Designing a minibinder against CutA

The target was the divalent-cation tolerance protein CutA from Actinomycetota.

Target sequence: MTDACVVLTTFENRDQARPVIDALISERLVACVQMMDIESSYTWQGVVEHEPEVLVLIKTTTVVYPMLEKRLAELHPYDVPEILQIPVASGSRAYLAWMAENTR

Starting binder sequence: GEINLSGFSEEEQAIIRRLARKARRYGKPGAMLVRQAERGGSKEAALEMLARLAKSAEEMGYSEEELRQMLEILERHDPELAEEARRELAQ

In silico complex, binder last:
């Protein structure tokens, strides 16, 4: 296990996501953020729904994650946002060092 | 996008906008319902949104007054849909 993690969250669209991403970067809670358009499928009220969303992958460290989670919950437009931490088992040394240098 | 509120009174339009803003803030399911109403672009799409919000009103944090408002608008404009929503809430 490294000291790095990827955090997943979603937004309705890019305009909703961008101010949150900008704030997290400016506060040095994240090293890098990637966005991608996705389709999410889930059951709601007995119906399988298919809806477009924006998936956001946040690169940060496990030490920073608790502060990131709290701040993301405060900034996120949803009352019940998706926030999931995925630990990084391994990565290239140079990239992992860069992540550590660019978070807190 | 906007929900098409043609056919609703000004008072009803204000109520529906407040209910939709709250739905959108709830999370994925609420945002989905609002977007579906926007894409549908009709009075019927807005009424379907209200019916689905009513079914999950407690989970989404709507008050009893807000639920009553949903059901009253539904009853006024689509009594069959209102009856279905009330029946599902009674389960």
């Amino acid at each position: 296990m490294t000291d790095a993690c990827v955090v997943l969250t979603t937004f309705e669209n890019r305009d909703q996501a961008r101010p949150v991403i900008d704030a997290l970067i400016s506060e040095r809670l994240v090293a890098c953020v990637q966005m991608m358009d996705i389709e999410s499928s889930y059951t709601w009220q007995g119906v399988v729904e298919h809806e477009p969303e924006v998936l956001v992958l946040i690169k940060t460290t496990t030490v920073v994650y608790p502060m990131l989670e709290k701040r993301l919950a405060e900034l996120h437009p949803y009352d019940v946002p998706e926030i999931l931490q995925i630990p990084v088992a391994s990565g290239s040394r140079a990239y992992l060092a860069w992540m550590a240098e660019n978070t807190r | 996008g906007e929900i098409n509120l043609s056919g609703f009174s000004e008072e009803e339009q204000a109520i529906i906008r407040r209910l939709a803003r709250k739905a959108r803030r709830y999370g994925k399911p609420g945002a989905m319902l609002v977007r579906q109403a926007e894409r549908g672009g009709s009075k019927e799409a807005a009424l379907e949104m209200l019916a689905r919000l009513a079914k999950s009103a407690e989970e989404m944090g709507y008050s009893e007054e807000e639920l009553r408002q949903m059901l009253e608008i539904l009853e006024r404009h689509d009594p069959e849909l209102a009856e279905e929503a009330r029946r599902e809430l009674a389960q």

Each effect described here was judged from a predicted structure, so structures and outcomes alike were computed rather than measured.

Mutant 1. G27W was predicted to destabilize the complex greatly relative to the starting binder, the first parent. G27 lay in the loop between binder helices 1 and 2, just grazing target Y78 and V80. The mutant could not be placed reliably, perhaps because the large indole ring did not fit easily there.

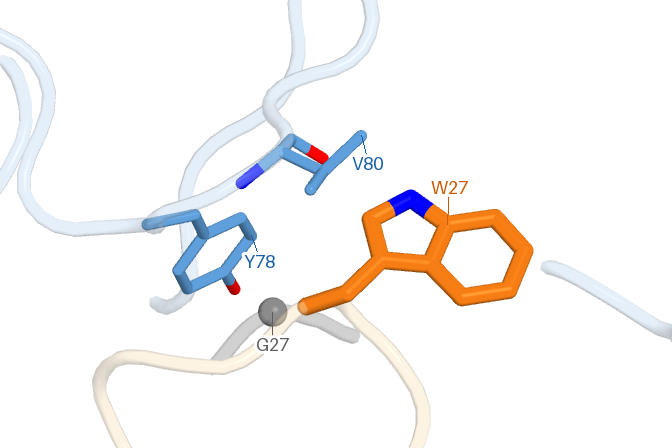
G27W beside target Y78 and V80, with the old side chain in gray, the new one in orange and target residues in blue. Throughout, dashed lines are the polar contacts of just the one model drawn; the text counts only contacts that most of the models share.

Mutant 2. R35N, in helix 2, was computed to be unfavorable. R35 had packed against target E12 and formed a salt bridge with it. No dependable binding mode emerged with asparagine, which probably lacked the reach and charge to take over.

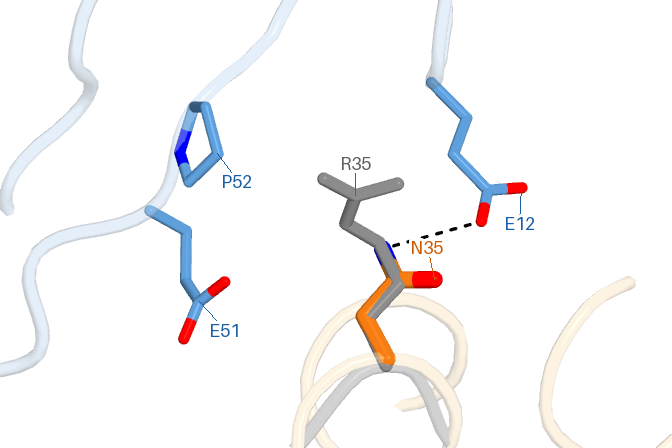
R35N with target E12, E51 and P52.

Mutant 3. K28R, R39E and E88A together left the modelled interaction about the same. In helix 2, R28 kept the lysine's polar contacts and added packing on target Y42. E39 lost the salt bridge to target E51, while binder R35 lost its bridge to target E12. Position 88, in helix 5, had no lasting contact either way. Gains and losses may have cancelled, and the parent was kept.

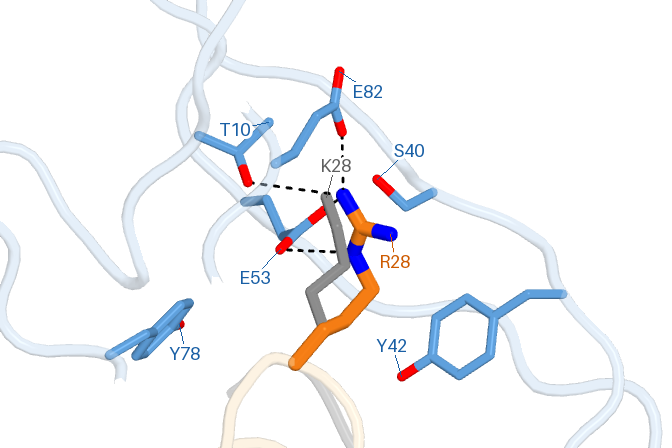
K28R with target T10, S40, Y42, E53, Y78 and E82.

Mutant 4. The combination of Y26I, R39K and R52Q was strongly disfavored by the calculation. Y26, in helix 1, had made a backbone hydrogen bond to target V80, and R39 had paired with target E51. R52, in helix 3, had hydrogen-bonded to target Q45 and formed a salt bridge with E49. The mutant's placement was uncertain, and no one substitution could be blamed.

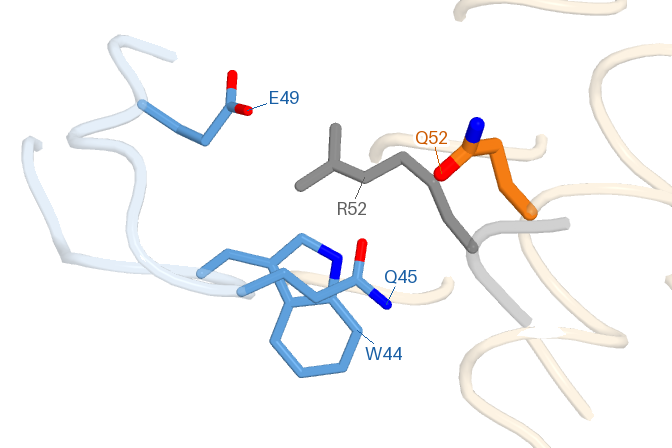
R52Q with target W44, Q45 and E49.

Mutant 5. With M32K, the modelled interaction got weaker. From helix 2, M32 had packed against target Y42, W44, E49 and E51. Lysine gave no trustworthy pose despite the nearby glutamates, suggesting that this spot suited a nonpolar side chain better than a charged one.

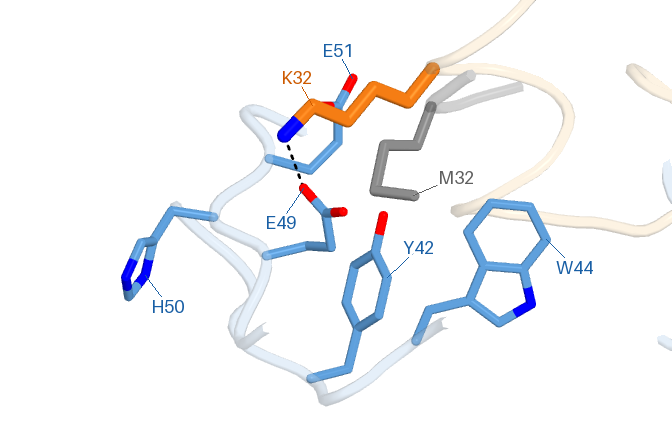
M32K with target Y42, W44, E49, H50 and E51.

Mutant 6. R24W, R35Q and R52Q were together computed to be highly unfavorable. R24, in helix 1, and R35 had both formed salt bridges with target E12, and R52 with target E49. Removing so much positive charge from opposite an acidic surface plausibly explained why no reliable pose was found, though the individual costs were unknown.

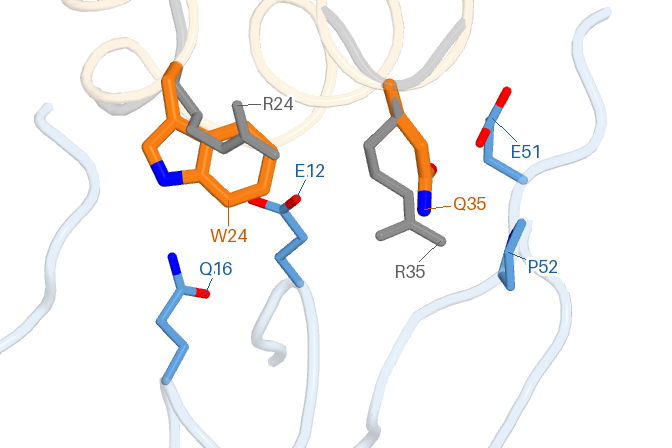
R35Q and R24W, laid onto the parent's pose, with target E12, Q16, E51 and P52.

Mutant 7. K28R alone was predicted to stabilize the complex. Arginine preserved the hydrogen bond to target T10 and the salt bridges to E53 and E82. It stopped packing on target E82 and began packing on Y42, where its flat guanidinium group may have suited the aromatic ring. The other substitutions in mutant 3 had apparently masked this benefit. This mutant became the parent.

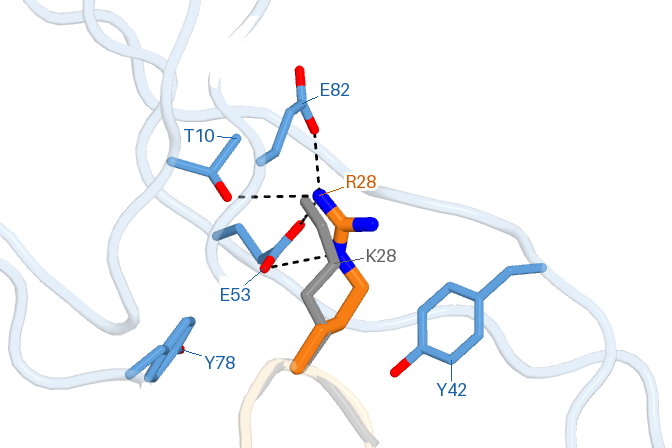
K28R with target T10, Y42, E53, Y78 and E82.

Mutant 8. The calculation disfavored R35K, R39E and E59K as a set. In this parent, R35 formed salt bridges with target E12 and E51 and hydrogen-bonded to the P52 backbone; K35 merely packed on E12. E39 again lost its bridge to target E51. K59, in helix 3, packed more closely on target W44, but the lost charge pairs probably mattered more.

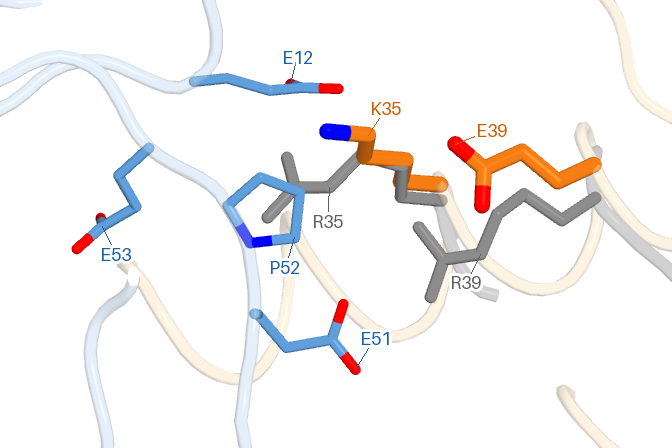
R35K and R39E with target E12, E51, P52 and E53.

Mutant 9. P29F made the modelled interaction much stronger. The helix 2 proline had packed only on target W44, whereas phenylalanine reached both Y42 and W44. Its ring likely covered this aromatic patch more fully. P29F was carried forward in the new parent.

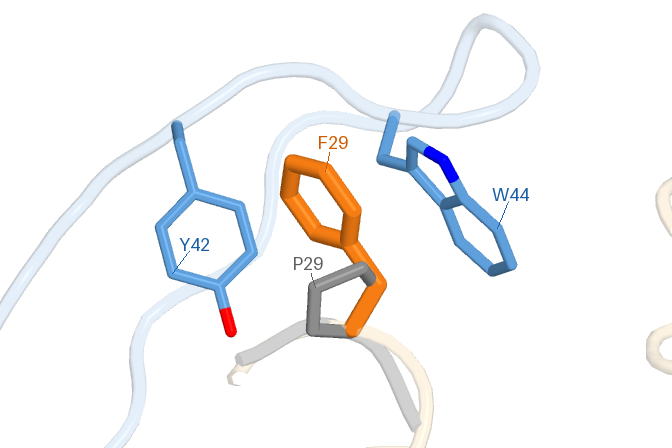
P29F with target Y42 and W44.

Mutant 10. E84R was computed to be roughly neutral. Neither side chain at this helix 5 position made a persistent contact with the target, which probably explained why reversing the charge did so little. The parent stayed unchanged.

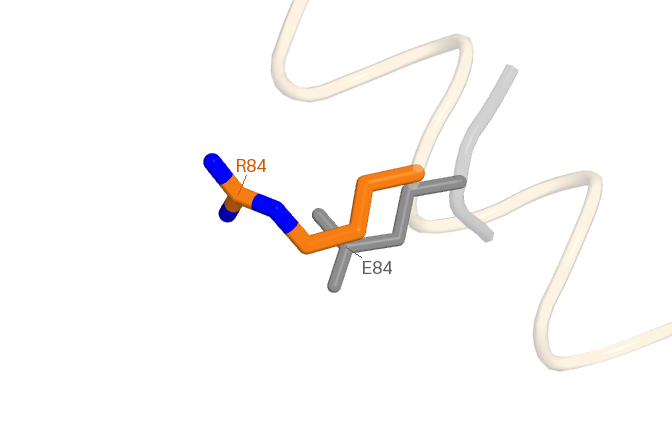
E84R, with no target residue close enough to be drawn.

Mutant 11. G27W, now on the parent carrying R28 and F29, was predicted to destabilize the complex severely. W27 packed on target V80. Binder R28 gained packing on target Y78 but lost it on E53, and binder M60 came away from target W44. The added bulk seemed to disturb the surrounding fit.

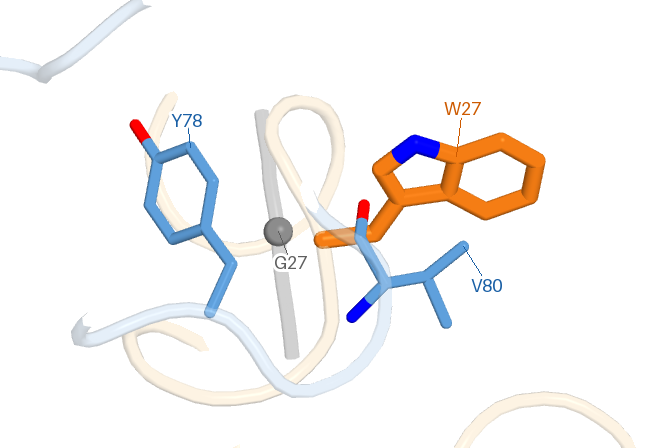
G27W with target Y78 and V80.

Mutant 12. Combining G27W with Q36K and K55L produced little computed change. Here W27 packed on target W44 instead of V80. In helix 2, K36 replaced hydrogen bonds to target E49 and E51 with a salt bridge to E49, while L55, in helix 3, largely withdrew from target Q45. Binder R25 gained a salt bridge to target D79, but R28 lost its hydrogen bond to target T10. The ring's different placement may have made it tolerable, though the contacts did not settle why. The parent was retained.

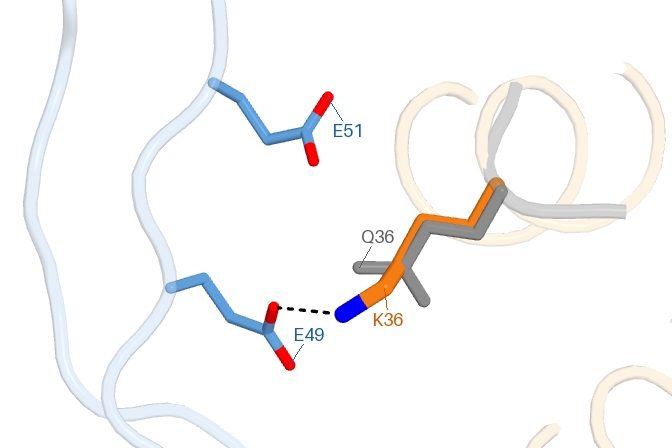
Q36K with target E49 and E51.

Mutant 13. R25K, K55L and S56A were jointly favored by the calculation. K25, in helix 1, kept the backbone hydrogen bond to target D79 and added a salt bridge to it. In helix 3, L55 scarcely reached target Q45, and A56 gave up serine's hydrogen bond to Q45 while still packing on target W44. The new charge pair or the less polar contact could have helped, but neither was isolated. All three substitutions entered the parent.

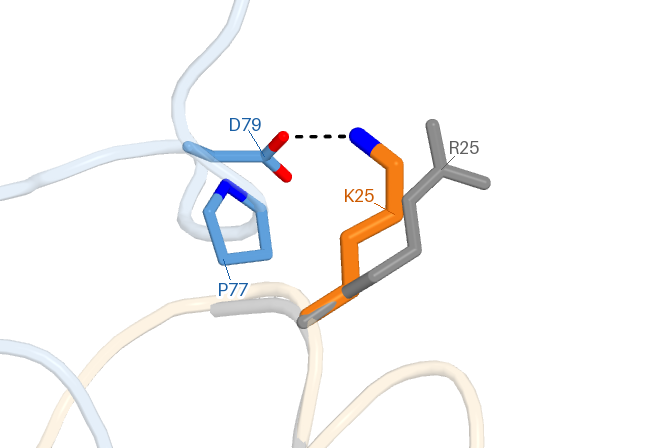
R25K with target P77 and D79.

Mutant 14. R28F was computed to be very unfavorable. Phenylalanine packed on target S40, Y42, E51 and E53, but gave up the hydrogen bond to T10 and the salt bridges to E53 and E82. Broader packing apparently could not replace a positive charge between these carboxylates.

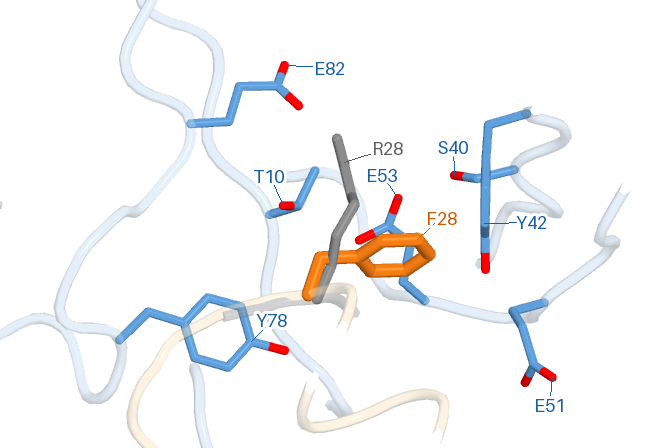
R28F with target T10, S40, Y42, E51, E53, Y78 and E82.

Mutant 15. With R28K, F29W and R52S, the modelled interaction weakened. K28 packed against the target without arginine's hydrogen bond or salt bridges. W29 kept target Y42 and W44 and also reached V80. S52 hydrogen-bonded to target W44 and Q45 but lost the bridge to E49. The missing charge pairs were a plausible cause, and the tryptophan could not be judged separately.

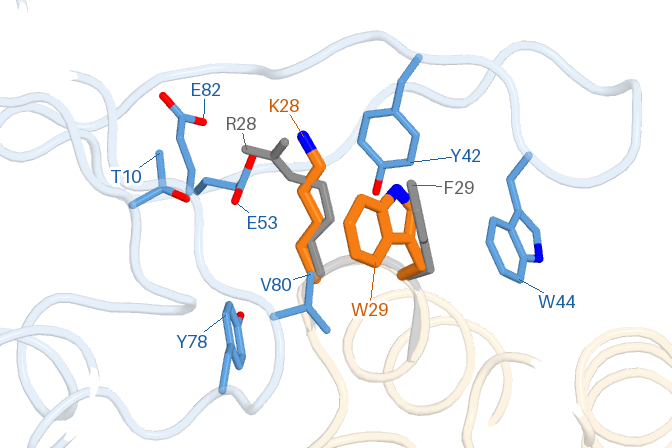
R28K and F29W with target T10, Y42, W44, E53, Y78, V80 and E82.

Mutant 16. G27W on the current parent was heavily disfavored by the calculation. W27 packed on target V80, while binder Y26 lost its own packing there and binder K25 lost its salt bridge to target D79. As in mutant 11, a ring lying against V80 appeared to come at the expense of existing contacts.

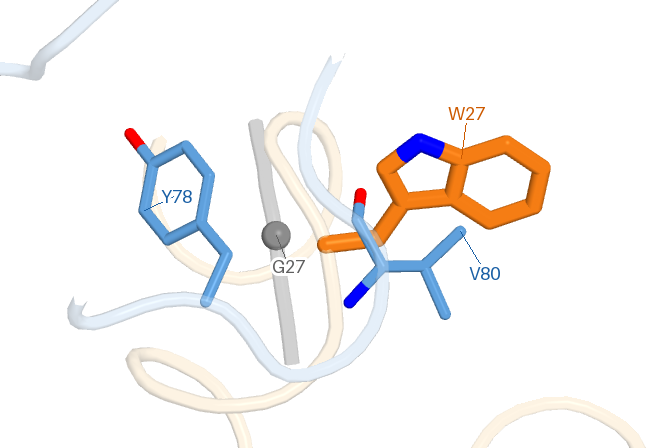
G27W with target Y78 and V80.

Mutant 17. Q36K by itself made no appreciable difference to the modelled interaction. Glutamine's hydrogen bonds to target E49 and E51 became salt bridges, and binder M32 stopped packing on target Y42. Either polar side chain seemed able to serve these glutamates, and the parent kept Q36.

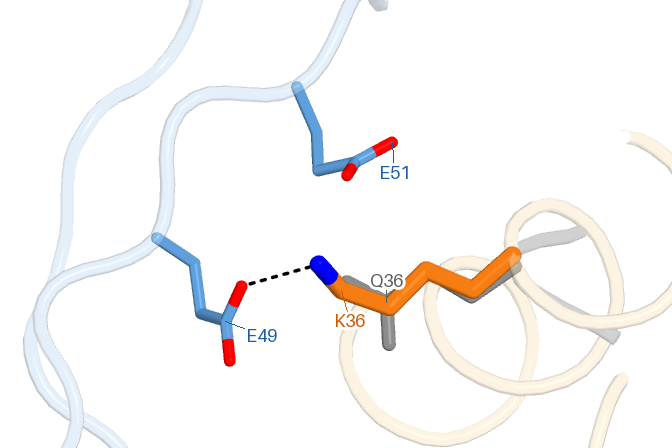
Q36K with target E49 and E51.

Mutant 18. F29M was predicted to destabilize the complex. Methionine still packed on target Y42 and W44, so the contacts alone did not explain the loss. A flexible chain may have matched those rings less well than a rigid aromatic face.

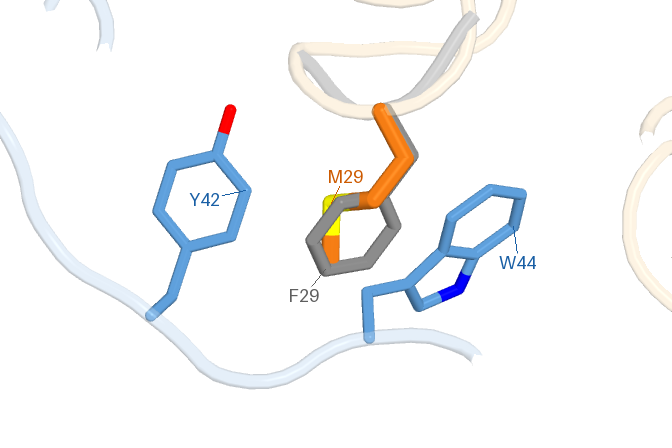
F29M with target Y42 and W44.

The best design was mutant 13, carrying R25K, K28R, P29F, K55L and S56A. Its modelled interaction was much stronger than that of the starting binder, and its interface was predicted with confidence.

Final binder sequence: GEINLSGFSEEEQAIIRRLARKARKYGRFGAMLVRQAERGGSKEAALEMLARLALAAEEMGYSEEELRQMLEILERHDPELAEEARRELAQ

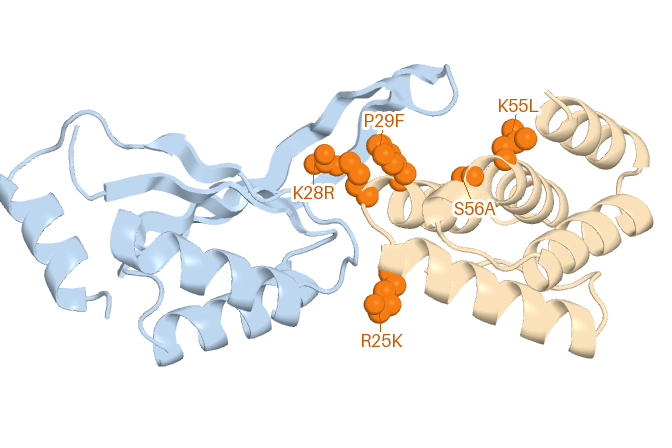
The final complex, with the target in pale blue, the binder in pale orange and the side chains that differ from the start as orange spheres.

Overall, the predictions favored nonpolar cover for the target's aromatic strand residues Y42 and W44. Binder F29 and M32 packed on both, with L33, A56 and M60 adding to the cover of W44. Phenylalanine was preferred to proline or methionine at 29, and methionine to lysine at 32.

Around that patch, the predictions favored long, positively charged side chains facing the target's acids. Arginine did best of the residues tried at binder position 28, engaging target T10, E53 and E82, and R35 paired with target E12 and E51. Binder R24, K25, R39 and R52 paired with target E12, D79, E51 and E49 respectively, although their separate contributions were not tested. Position 36 accepted glutamine or lysine.

Binder residues 25 and 26 made backbone hydrogen bonds to the target loop at D79 and V80, and glycine was the safer choice beside them at 27. The predictions argued against tryptophan there, which was tolerated in just one combination, against burying a charge at 32, and against trading away the arginines' salt bridges, even for more packing.